The binder covers a largely hydrophobic surface of the beta subunit of a bacterial nitrile hydratase, where several helices meet a long loop and arginines stand among the nonpolar side chains.

Target sequence: MNGVHDMGGMHGVGRVEIEKNEPVFHSEWEARVHALNLACGFHRRWNIDMGRHSRERIPPAEYLAATYYEKWLRGLEMLLVEQGLVTAKELQTGRAESKASGVSMLRVPEVATFLRNRRHARLDEDVPPKFEPGDRVLTHNDHPIGHTRLPRYARGKRGGVDRDHGVFIFADTHAMTRDKKPQHCYSVRFAARELWGTSASGRDSVYVDLWDDHLDPA

Starting design, a 64-residue minibinder: MSKDDKIEKELEELAESGKSAKESEREMRKILKKYGIPEEEIELYVYANALLFPSPNGLELLRP

Backbone model:
């Protein structure tokens, strides 16, 4: 199952990042950060879309300078403090000051159940798609105050629907209002020059996973 | 006593032992392997518990 990825760019200048659908770890530390992010979800203090949103809240300069897993770490740190699982001082020093409030030991059956549910990310709901593969689309050019999975560099851009991944929880409303609003999620192909102009390669394409509510017919 | 109950008892004893987060991580892995828990589940279980339970002594796991 190919996951939905947040491309996160703030501006149309710089390196094109093409997300692959499988994690690539360049060190043991990166694998550990990935595992810790997933594991902390067991405490049920945030949902997966709040996790993605935490990384989008990283200040723009820091976000652009950070590696992929440095973003994951920063997002995790924000949530740990915001949800009261650690204090900022504990995070800074690496030393506990007290027992974590409201944390209990997770049991083996709970971990197995969580892994099973996580692997089953696609919803089995009968929601009609707004688009089909091959359709030309135009992304919305809005600047919502809350969470959105429509990255700034891809707003107001023309692309083509490459694939329909099926029905997923809509991340934008799920993070903000906890409303799931199931809808189709597509892999949308953009020419790199559409995104960043003539400074980008004329042969490169960028794929961004976007929902029905991000798109209009072009 | 169920397998899950035995595992929980050993892990609670470990949590009260005063071991460092890294020592606790290693001992958790040994316990879980002893009871035949799949490796994928071991990794996630260890991180889910070692970081925060019973206190946030595992924050060094966030560092390179």
């Amino acid at each position: 199952m190919n996951g939905v990825h947040d491309m996160g760019g703030m501006h149309g200048v710089g390196r094109v990042e093409i997300e692959k659908n499988e994690p690539v770890f360049h060190s043991e530390w990166e694998a550990r950060v990935h595992a810790l992010n997933l594991a902390c979800g067991f405490h049920r203090r945030w949902n997966i879309d709040m996790g993605r949103h935490s990384r989008e809240r990283i200040p723009p300069a820091e976000y652009l300078a950070a590696t992929y897993y440095e973003k994951w770490l920063r997002g995790l740190e924000m949530l740990l403090v915001e949800q009261g699982l650690v204090t900022a001082k504990e995070l800074q020093t690496g030393r506990a000051e007290s027992k974590a409030s409201g944390v209990s030991m997770l049991r083996v059956p709970e971990v197995a159940t969580f892994l099973r549910n996580r692997r089953h990310a696609r919803l089995d709901e009968d929601v009609p798609p707004k688009f089909e593969p091959g359709d030309r689309v135009l992304t919305h050019n809005d600047h919502p105050i809350g969470h959105t999975r429509l990255p700034r560099y891809a707003r107001g851009k023309r692309g083509g629907v490459d694939r329909d991944h099926g029905v997923f929880i809509f991340a934008d409303t799920h993070a903000m209002t906890r409303d799931k609003k199931p809808q189709h999620c597509y892999s949308v192909r953009f020419a790199a020059r559409e995104l960043w102009g003539t400074s980008a390669s004329g042969r490169d394409s960028v794929y961004v996973d976007l929902w029905d509510d991000h798109l209009d017919p072009a | 006593m169920s397998k899950d109950d035995k595992i929980e008892k050993e892990l609670e004893e470990l949590a009260e032992s005063g071991k460092s987060a890294k020592e606790s991580e290693r001992e958790m892995r040994k316990i879980l392997k002893k009871y035949g828990i799949p490796e994928e589940e071991i990794e996630l279980y260890v991180y889910a518990n070692a970081l925060l339970f019973p206190s946030p002594n595992g924050l060094e796991l966030l560092r390179p």

Every statement about binding here rests on computed structures and computed outcomes, not on experiment. Each trial makes two swaps together in the binder and is compared with the working design, the best one up to that point.

## Trial 1: positions 45 and 48

With Y45W and A48V, the binder is predicted to bind more weakly. Both positions lie in its third helix. Tyr45 hydrogen-bonds to the backbone of target Leu106 and lies against Leu106, Arg107, Val108 and Val111, while Ala48 meets target Ala39 and Leu106. The variant has no reliable placement, perhaps because larger side chains crowd this area. The starting design stays.

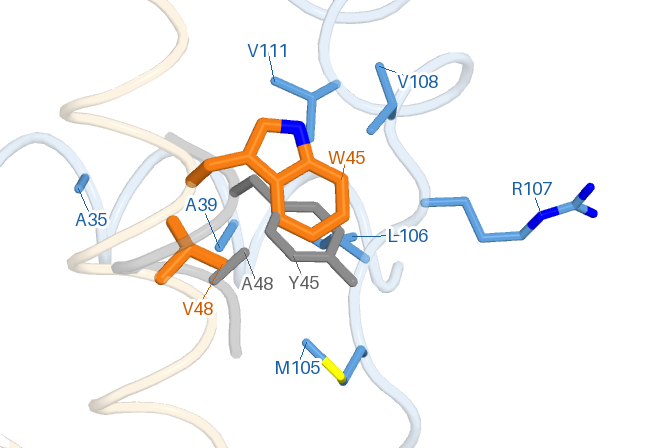
Y45W and A48V near target Ala39, Leu106 and Val108, with old side chains gray, new ones orange and target residues blue. Only one of the repeated predictions is pictured each time, with dashes for its possible hydrogen bonds; the text counts only contacts that most of the models share.

## Trial 2: positions 47 and 59

Predicted affinity decreases with Y47Q and L59F. In the working design, Tyr47 covers target Arg32, Ala35 and Leu36, and Leu59, in the fourth helix, touches target Val86, Glu90, Leu91 and Gly94. Glutamine offers less nonpolar surface and phenylalanine needs more room. Either could explain the uncertain binding mode, and neither is kept.

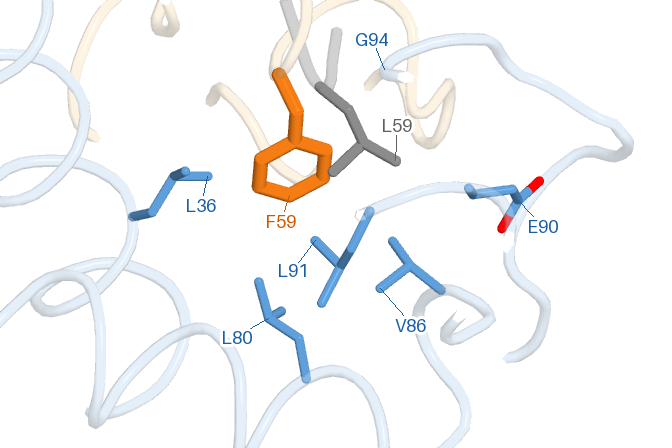
L59F beside target Val86, Glu90, Leu91 and Gly94.

## Trial 3: positions 8 and 48

The pair E8I and A48D is predicted to be harmful. Glu8, in the first helix, forms a salt bridge with target Arg107, which isoleucine cannot do. Aspartate brings a charge to Ala48's nonpolar spot between target Ala39 and Leu106, plausibly at a cost in lost hydration. No dependable complex emerges, and both swaps are dropped.

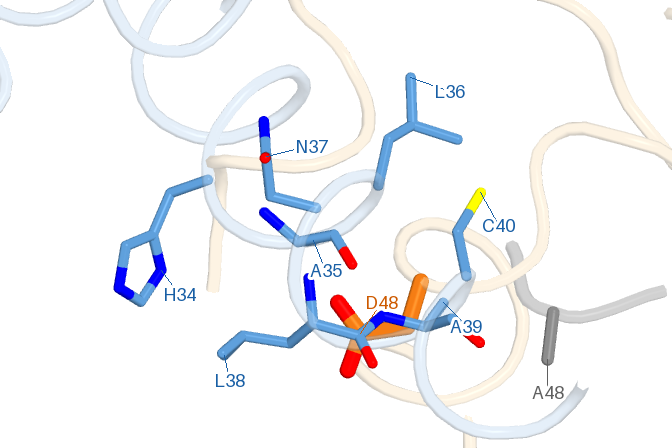
A48D, laid onto the earlier design's pose, near target Ala35, Leu36 and Ala39.

## Trial 4: positions 45 and 62

Y45F and L62Y give a binder predicted to bind more weakly. Phenylalanine keeps Tyr45's ring but lacks its hydroxyl. Tyrosine adds bulk and polarity where Leu62, in the fourth helix, meets target Leu73. The variant cannot be placed with confidence, so its contacts cannot tell us which change matters. The starting design remains.

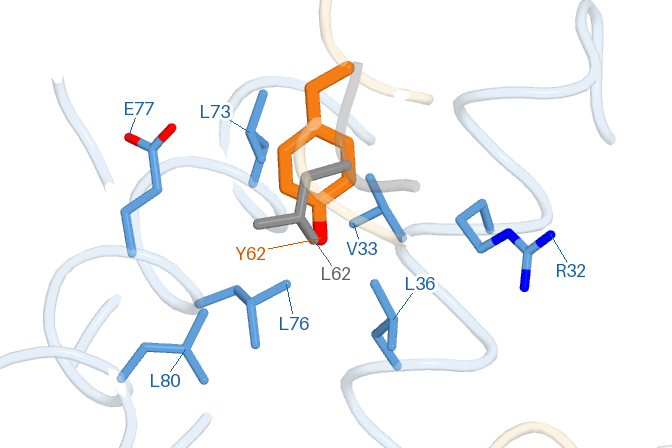
L62Y near target Leu73, Leu76 and Glu77.

## Trial 5: positions 4 and 51

D4F and L51F increase predicted affinity greatly. In the first helix, Asp4 touches target Pro109, whereas Phe4 covers Val108 as well. In the loop after the third helix, Leu51 rests on target Leu36, whereas Phe51 reaches Cys40, Leu80 and Val86. Both rings probably bury more hydrophobic surface, though their contributions cannot be separated.

Nearby, binder Leu52 trades target Leu85 for Val103 and Met105. Tyr45 loses its hydrogen bond to target Leu106, so a favorable prediction does not require that bond. This variant becomes the working design.

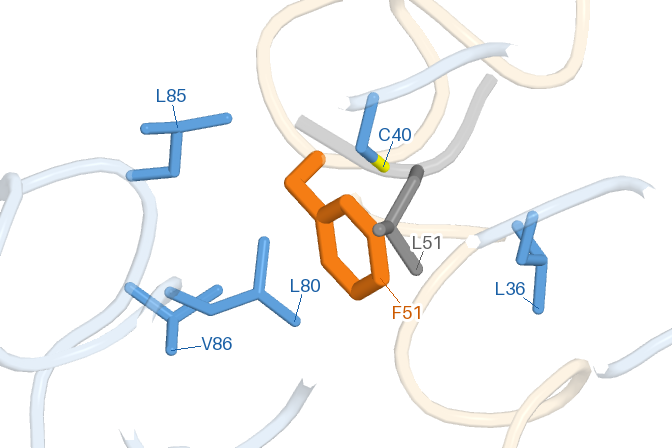
L51F among target Leu36, Cys40, Leu80, Leu85 and Val86.

## Trial 6: positions 45 and 53

After Y45L and F53L, the binder is predicted to bind much more weakly. Leu45 keeps tyrosine's partners, target Arg107, Val108 and Val111. In the loop, however, Leu53 fails to hold Phe53's contact with target Met105, and binder Pro56 leaves target Ala96. A looser loop may outweigh the contacts gained elsewhere, although leucine could also fit less well at 45. Both swaps are discarded.

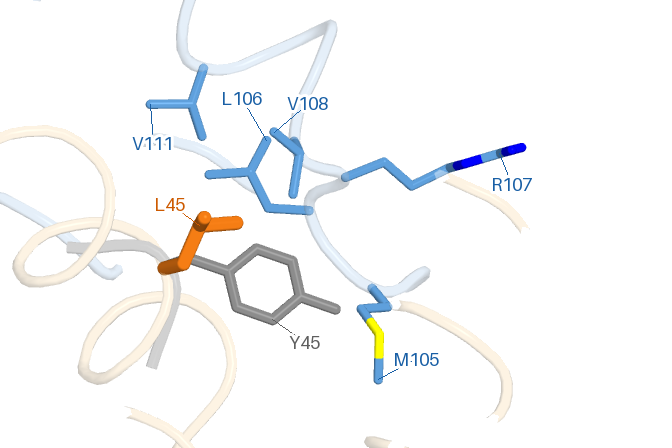
Y45L against target Arg107, Val108 and Val111.

## Trial 7: positions 51 and 56

F51M with P56I is predicted to be very harmful. Methionine replaces the rigid ring held among target Cys40, Leu80 and Val86 with a flexible chain. Isoleucine removes a proline that touches target Ala96 and restricts the binder's backbone. The binding mode becomes uncertain, possibly because the loop loses its shape, and the working design is unchanged.

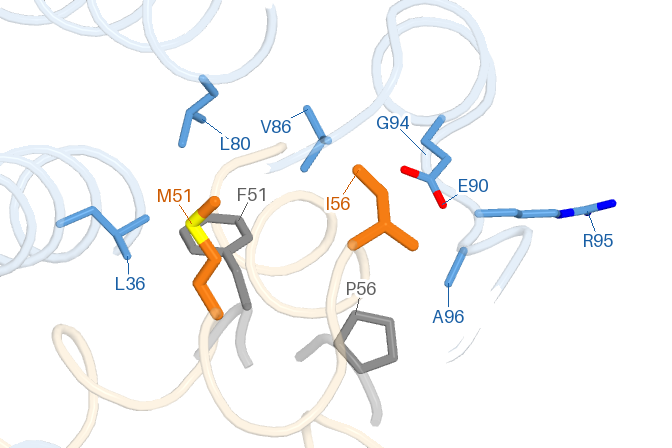
F51M and P56I near target Leu80, Val86 and Ala96.

## Trial 8: positions 45 and 47

Predicted affinity falls sharply with Y45W and Y47V. Tryptophan enlarges the ring beside target Val108 and Val111. Valine is much shorter than the tyrosine spanning target Arg32, Ala35 and Leu36, and it suits helices less well. As in the earlier trial containing Y45W, no reliable complex results, but again a second swap may be responsible. Neither is retained.

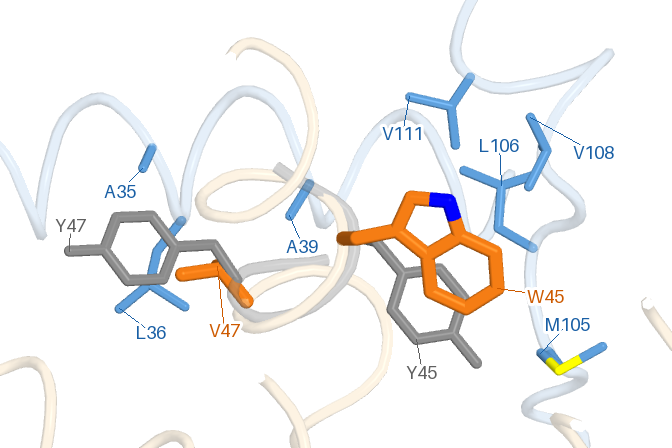
Y45W and Y47V near target Ala35, Leu36, Val108 and Val111.

## Trial 9: positions 48 and 56

The binder carrying A48L and P56E is predicted to bind far more weakly. Ala48 touches target Ala39 while its backbone hydrogen-bonds to target His43, a close approach that may leave no room for leucine. Glutamate replaces proline's rigid ring with a mobile, charged chain beside target Ala96. The variant finds no convincing position and is set aside.

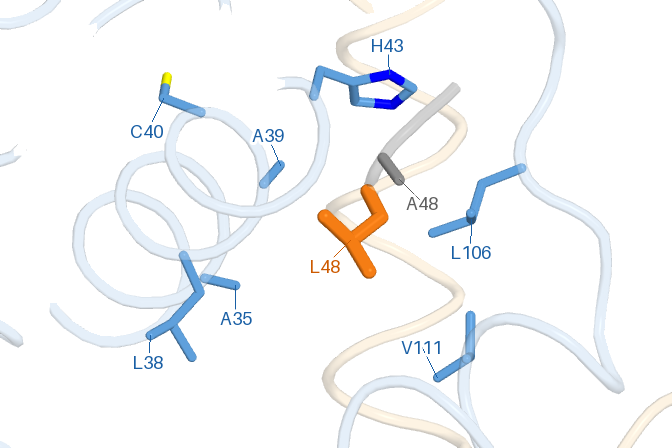
A48L near target Ala39, Cys40 and His43.

## Trial 10: positions 4 and 54

F4Q and P54F cause a large decrease in predicted affinity. Polar glutamine is probably a poorer cover for target Val108 and Pro109 than Phe4. Pro54 only grazes target Lys99, so any cost there may come from reshaping the binder's loop. The modelled complex is too uncertain to distinguish these explanations, and Phe4 and Pro54 stay.

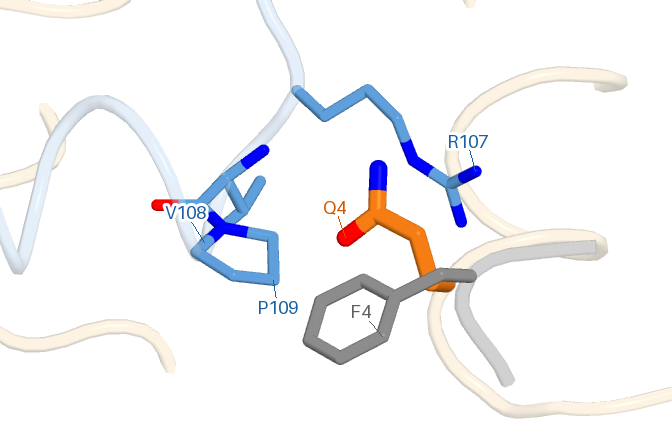
F4Q beside target Arg107, Val108 and Pro109.

## Trial 11: positions 47 and 62

Together, Y47L and L62V are predicted to be strongly harmful. Both new residues are hydrophobic, but both are smaller. Leucine may cover target Arg32, Ala35 and Leu36 less fully than tyrosine, and valine may fall short of target Leu73. With tyrosine at 62 also part of a losing pair, shape may matter there. This variant has no trustworthy placement and is dropped.

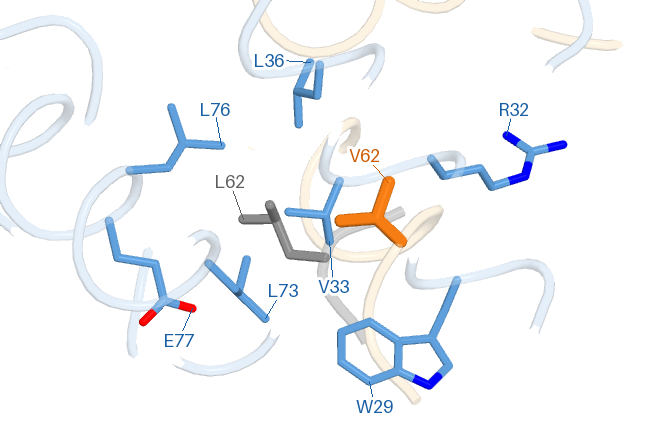
L62V near target Trp29, Leu73 and Leu76.

## Trial 12: positions 44 and 52

With L44A and L52T, the binder is predicted to bind more tightly. Leu44, in the third helix, touches target Leu38, Ala39, Phe42 and Leu115, and alanine keeps only Leu115. In the loop, Thr52 retains leucine's partners, target Val103 and Met105, and adds His43 and Ser104. Binder Phe51 also gains target Leu85.

Smaller side chains may let the binder settle more comfortably, and threonine's hydroxyl may suit its partly polar surroundings. Both swaps join the working design.

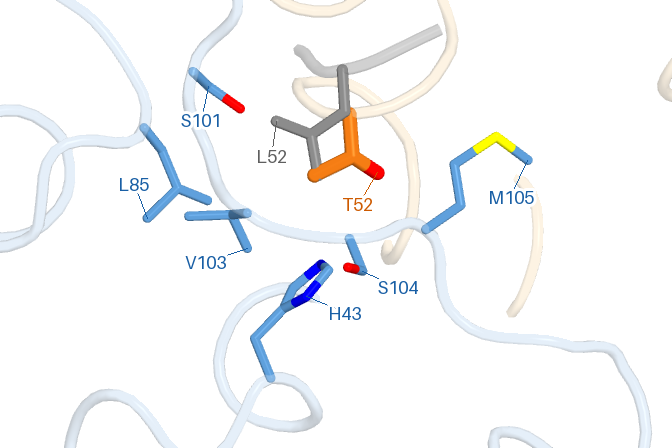
L52T among target His43, Val103, Ser104 and Met105.

## Trial 13: positions 32 and 40

Predicted affinity decreases with L32W and E40Y. Binder Leu32, in the second helix, brushes target Val108, but tryptophan makes no lasting contact. In the third helix, Tyr40 only grazes target Leu115, on which Glu40 rests. Binder Ile37 and Glu41 also lose target Val108 and Ala112, respectively. The large rings seem to disturb this edge of the interface, and neither is kept.

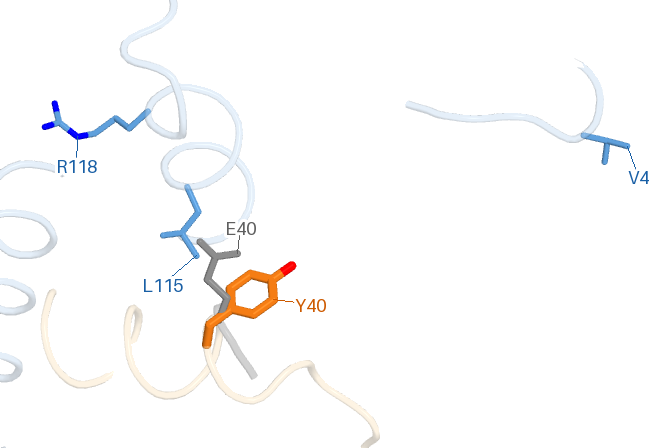
E40Y near target Leu115 and Arg118.

## Trial 14: positions 61 and 64

L61V and P64V leave the binder predicted to bind much more weakly. Leu61, in the fourth helix, lies against target Arg32 and Leu36, and the terminal Pro64 rests on target Trp29. Valine may be too short at 61 and a poorer match for the tryptophan ring at 64. The binding mode is unresolved, and the working design stands.

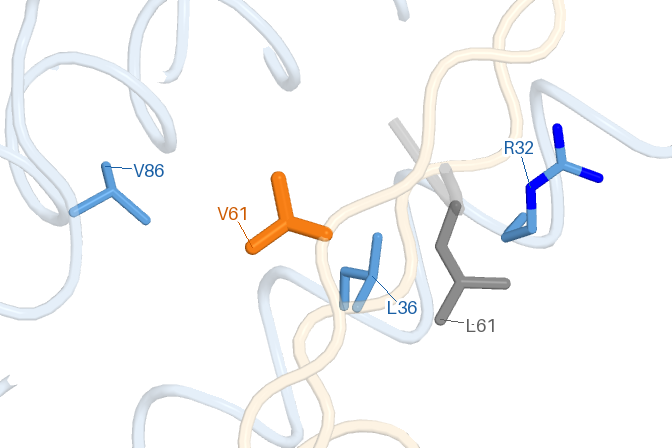
L61V, laid onto the earlier design's pose, near target Arg32 and Leu36.

## Trial 15: positions 11 and 61

The combination of L11I and L61F is predicted to be helpful. In the first helix, Ile11 reaches target Met105, where leucine has no consistent contact. Phe61 keeps leucine's backbone hydrogen bond to target Arg32 and its contacts with Arg32 and Leu36. The gain could come from the new methionine contact, from a broader ring covering the same partners, or from both. The two swaps are carried forward.

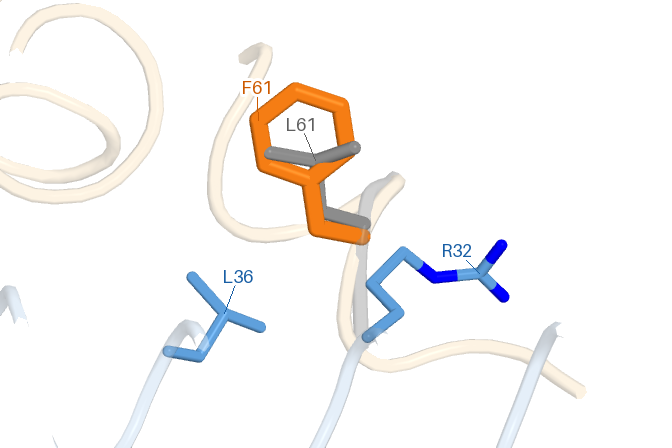
L61F against target Arg32 and Leu36.

## Trial 16: positions 8 and 50

E8W and A50W lower predicted affinity substantially. Glu8 lies against target Arg107, and tryptophan removes its complementary charge. Ala50, at the start of the loop, just reaches target Leu36, but a light contact does not guarantee space for a large ring. The variant cannot be positioned reliably and is discarded.

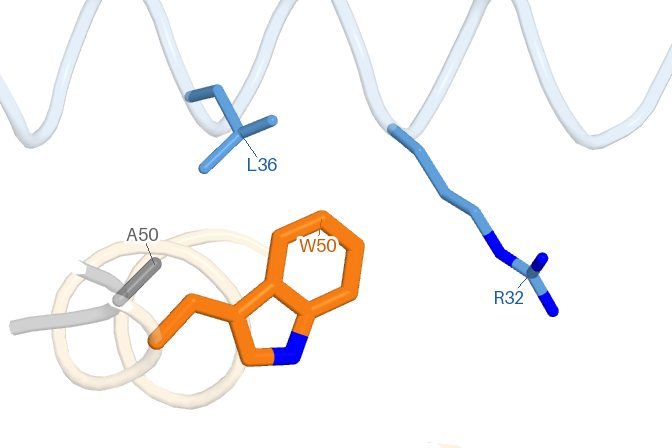
A50W near target Arg32 and Leu36.

## Trial 17: positions 44 and 47

A44F plus Y47F is predicted to be very harmful. Phe44 extends alanine's contact with target Leu115 to Ala39, Phe42 and Val111, and Phe47 keeps tyrosine's partners. Yet binder Phe51 loses target Leu85, and Phe61 loses target Leu36. Bulk at 44 may push other parts of the binder away, which would agree with the gain accompanying L44A, though the missing hydroxyl at 47 could also matter. Ala44 and Tyr47 remain.

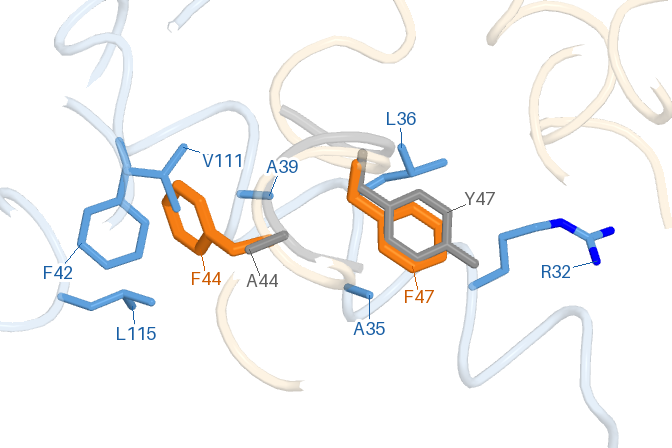
A44F and Y47F near target Arg32, Leu36, Ala39, Phe42 and Leu115.

## Trial 18: positions 48 and 49

With A48M and N49F, predicted affinity drops steeply. Methionine again enlarges position 48 beside target Ala39. Asn49, at the end of the third helix, touches target Met105 and Leu106 and hydrogen-bonds to the Leu106 backbone, a bond that a phenylalanine side chain cannot make. Crowding or the missing bond could explain the unreliable placement. Neither swap is kept.

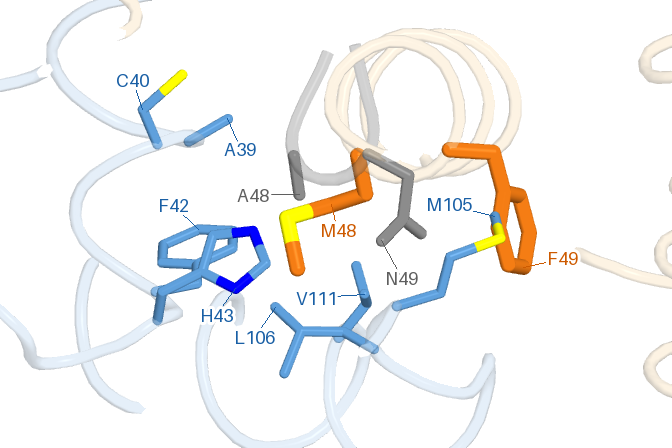
A48M and N49F, laid onto the earlier design's pose, near target Ala39, His43, Met105 and Leu106.

## What this target wants

The best design overall comes from trial 15 and carries D4F, L11I, L44A, L51F, L52T and L61F. Its interface is modelled with confidence, and it is predicted to bind far more tightly than the starting design.

Final sequence: MSKFDKIEKEIEELAESGKSAKESEREMRKILKKYGIPEEEIEAYVYANAFTFPSPNGLEFLRP

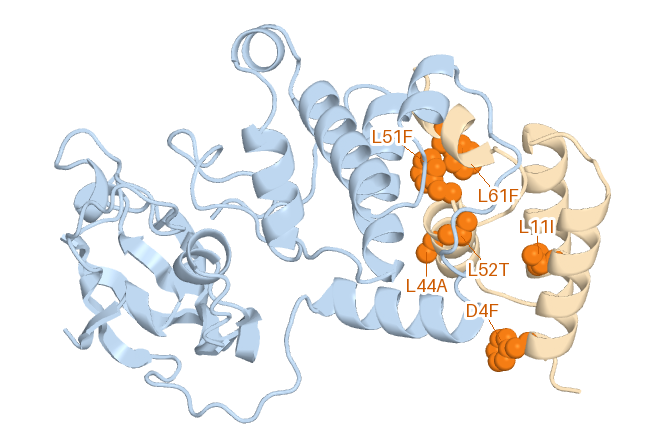
The whole final complex, with the target pale blue, the binder pale orange and side chains that differ from the start as orange spheres.

Because swaps come in pairs, each single-position preference is an inference. The predictions favor phenylalanine at binder position 4, over target Val108 and Pro109; at 51, among target Cys40, Leu80, Leu85 and Val86; and at 61, against target Arg32 and Leu36. They favor Ile11 and Phe53 around target Met105, and compact, polar Thr52 near target His43 and Ser104.

Along the binder's third helix, the predictions favor alanine at 44 and 48, tyrosine at 45 and 47, and Asn49 bonding to the backbone of target Leu106. They also favor keeping binder Glu8 and Glu40 beside target Arg107 and Arg119, leucine at 59 and 62, and the prolines at 54, 56 and 64.

The changes to avoid, by these predictions, are bulk at 44, anything larger or charged at 48, smaller replacements for the interface rings, and large rings added at lightly contacting positions such as 32, 50 and 54.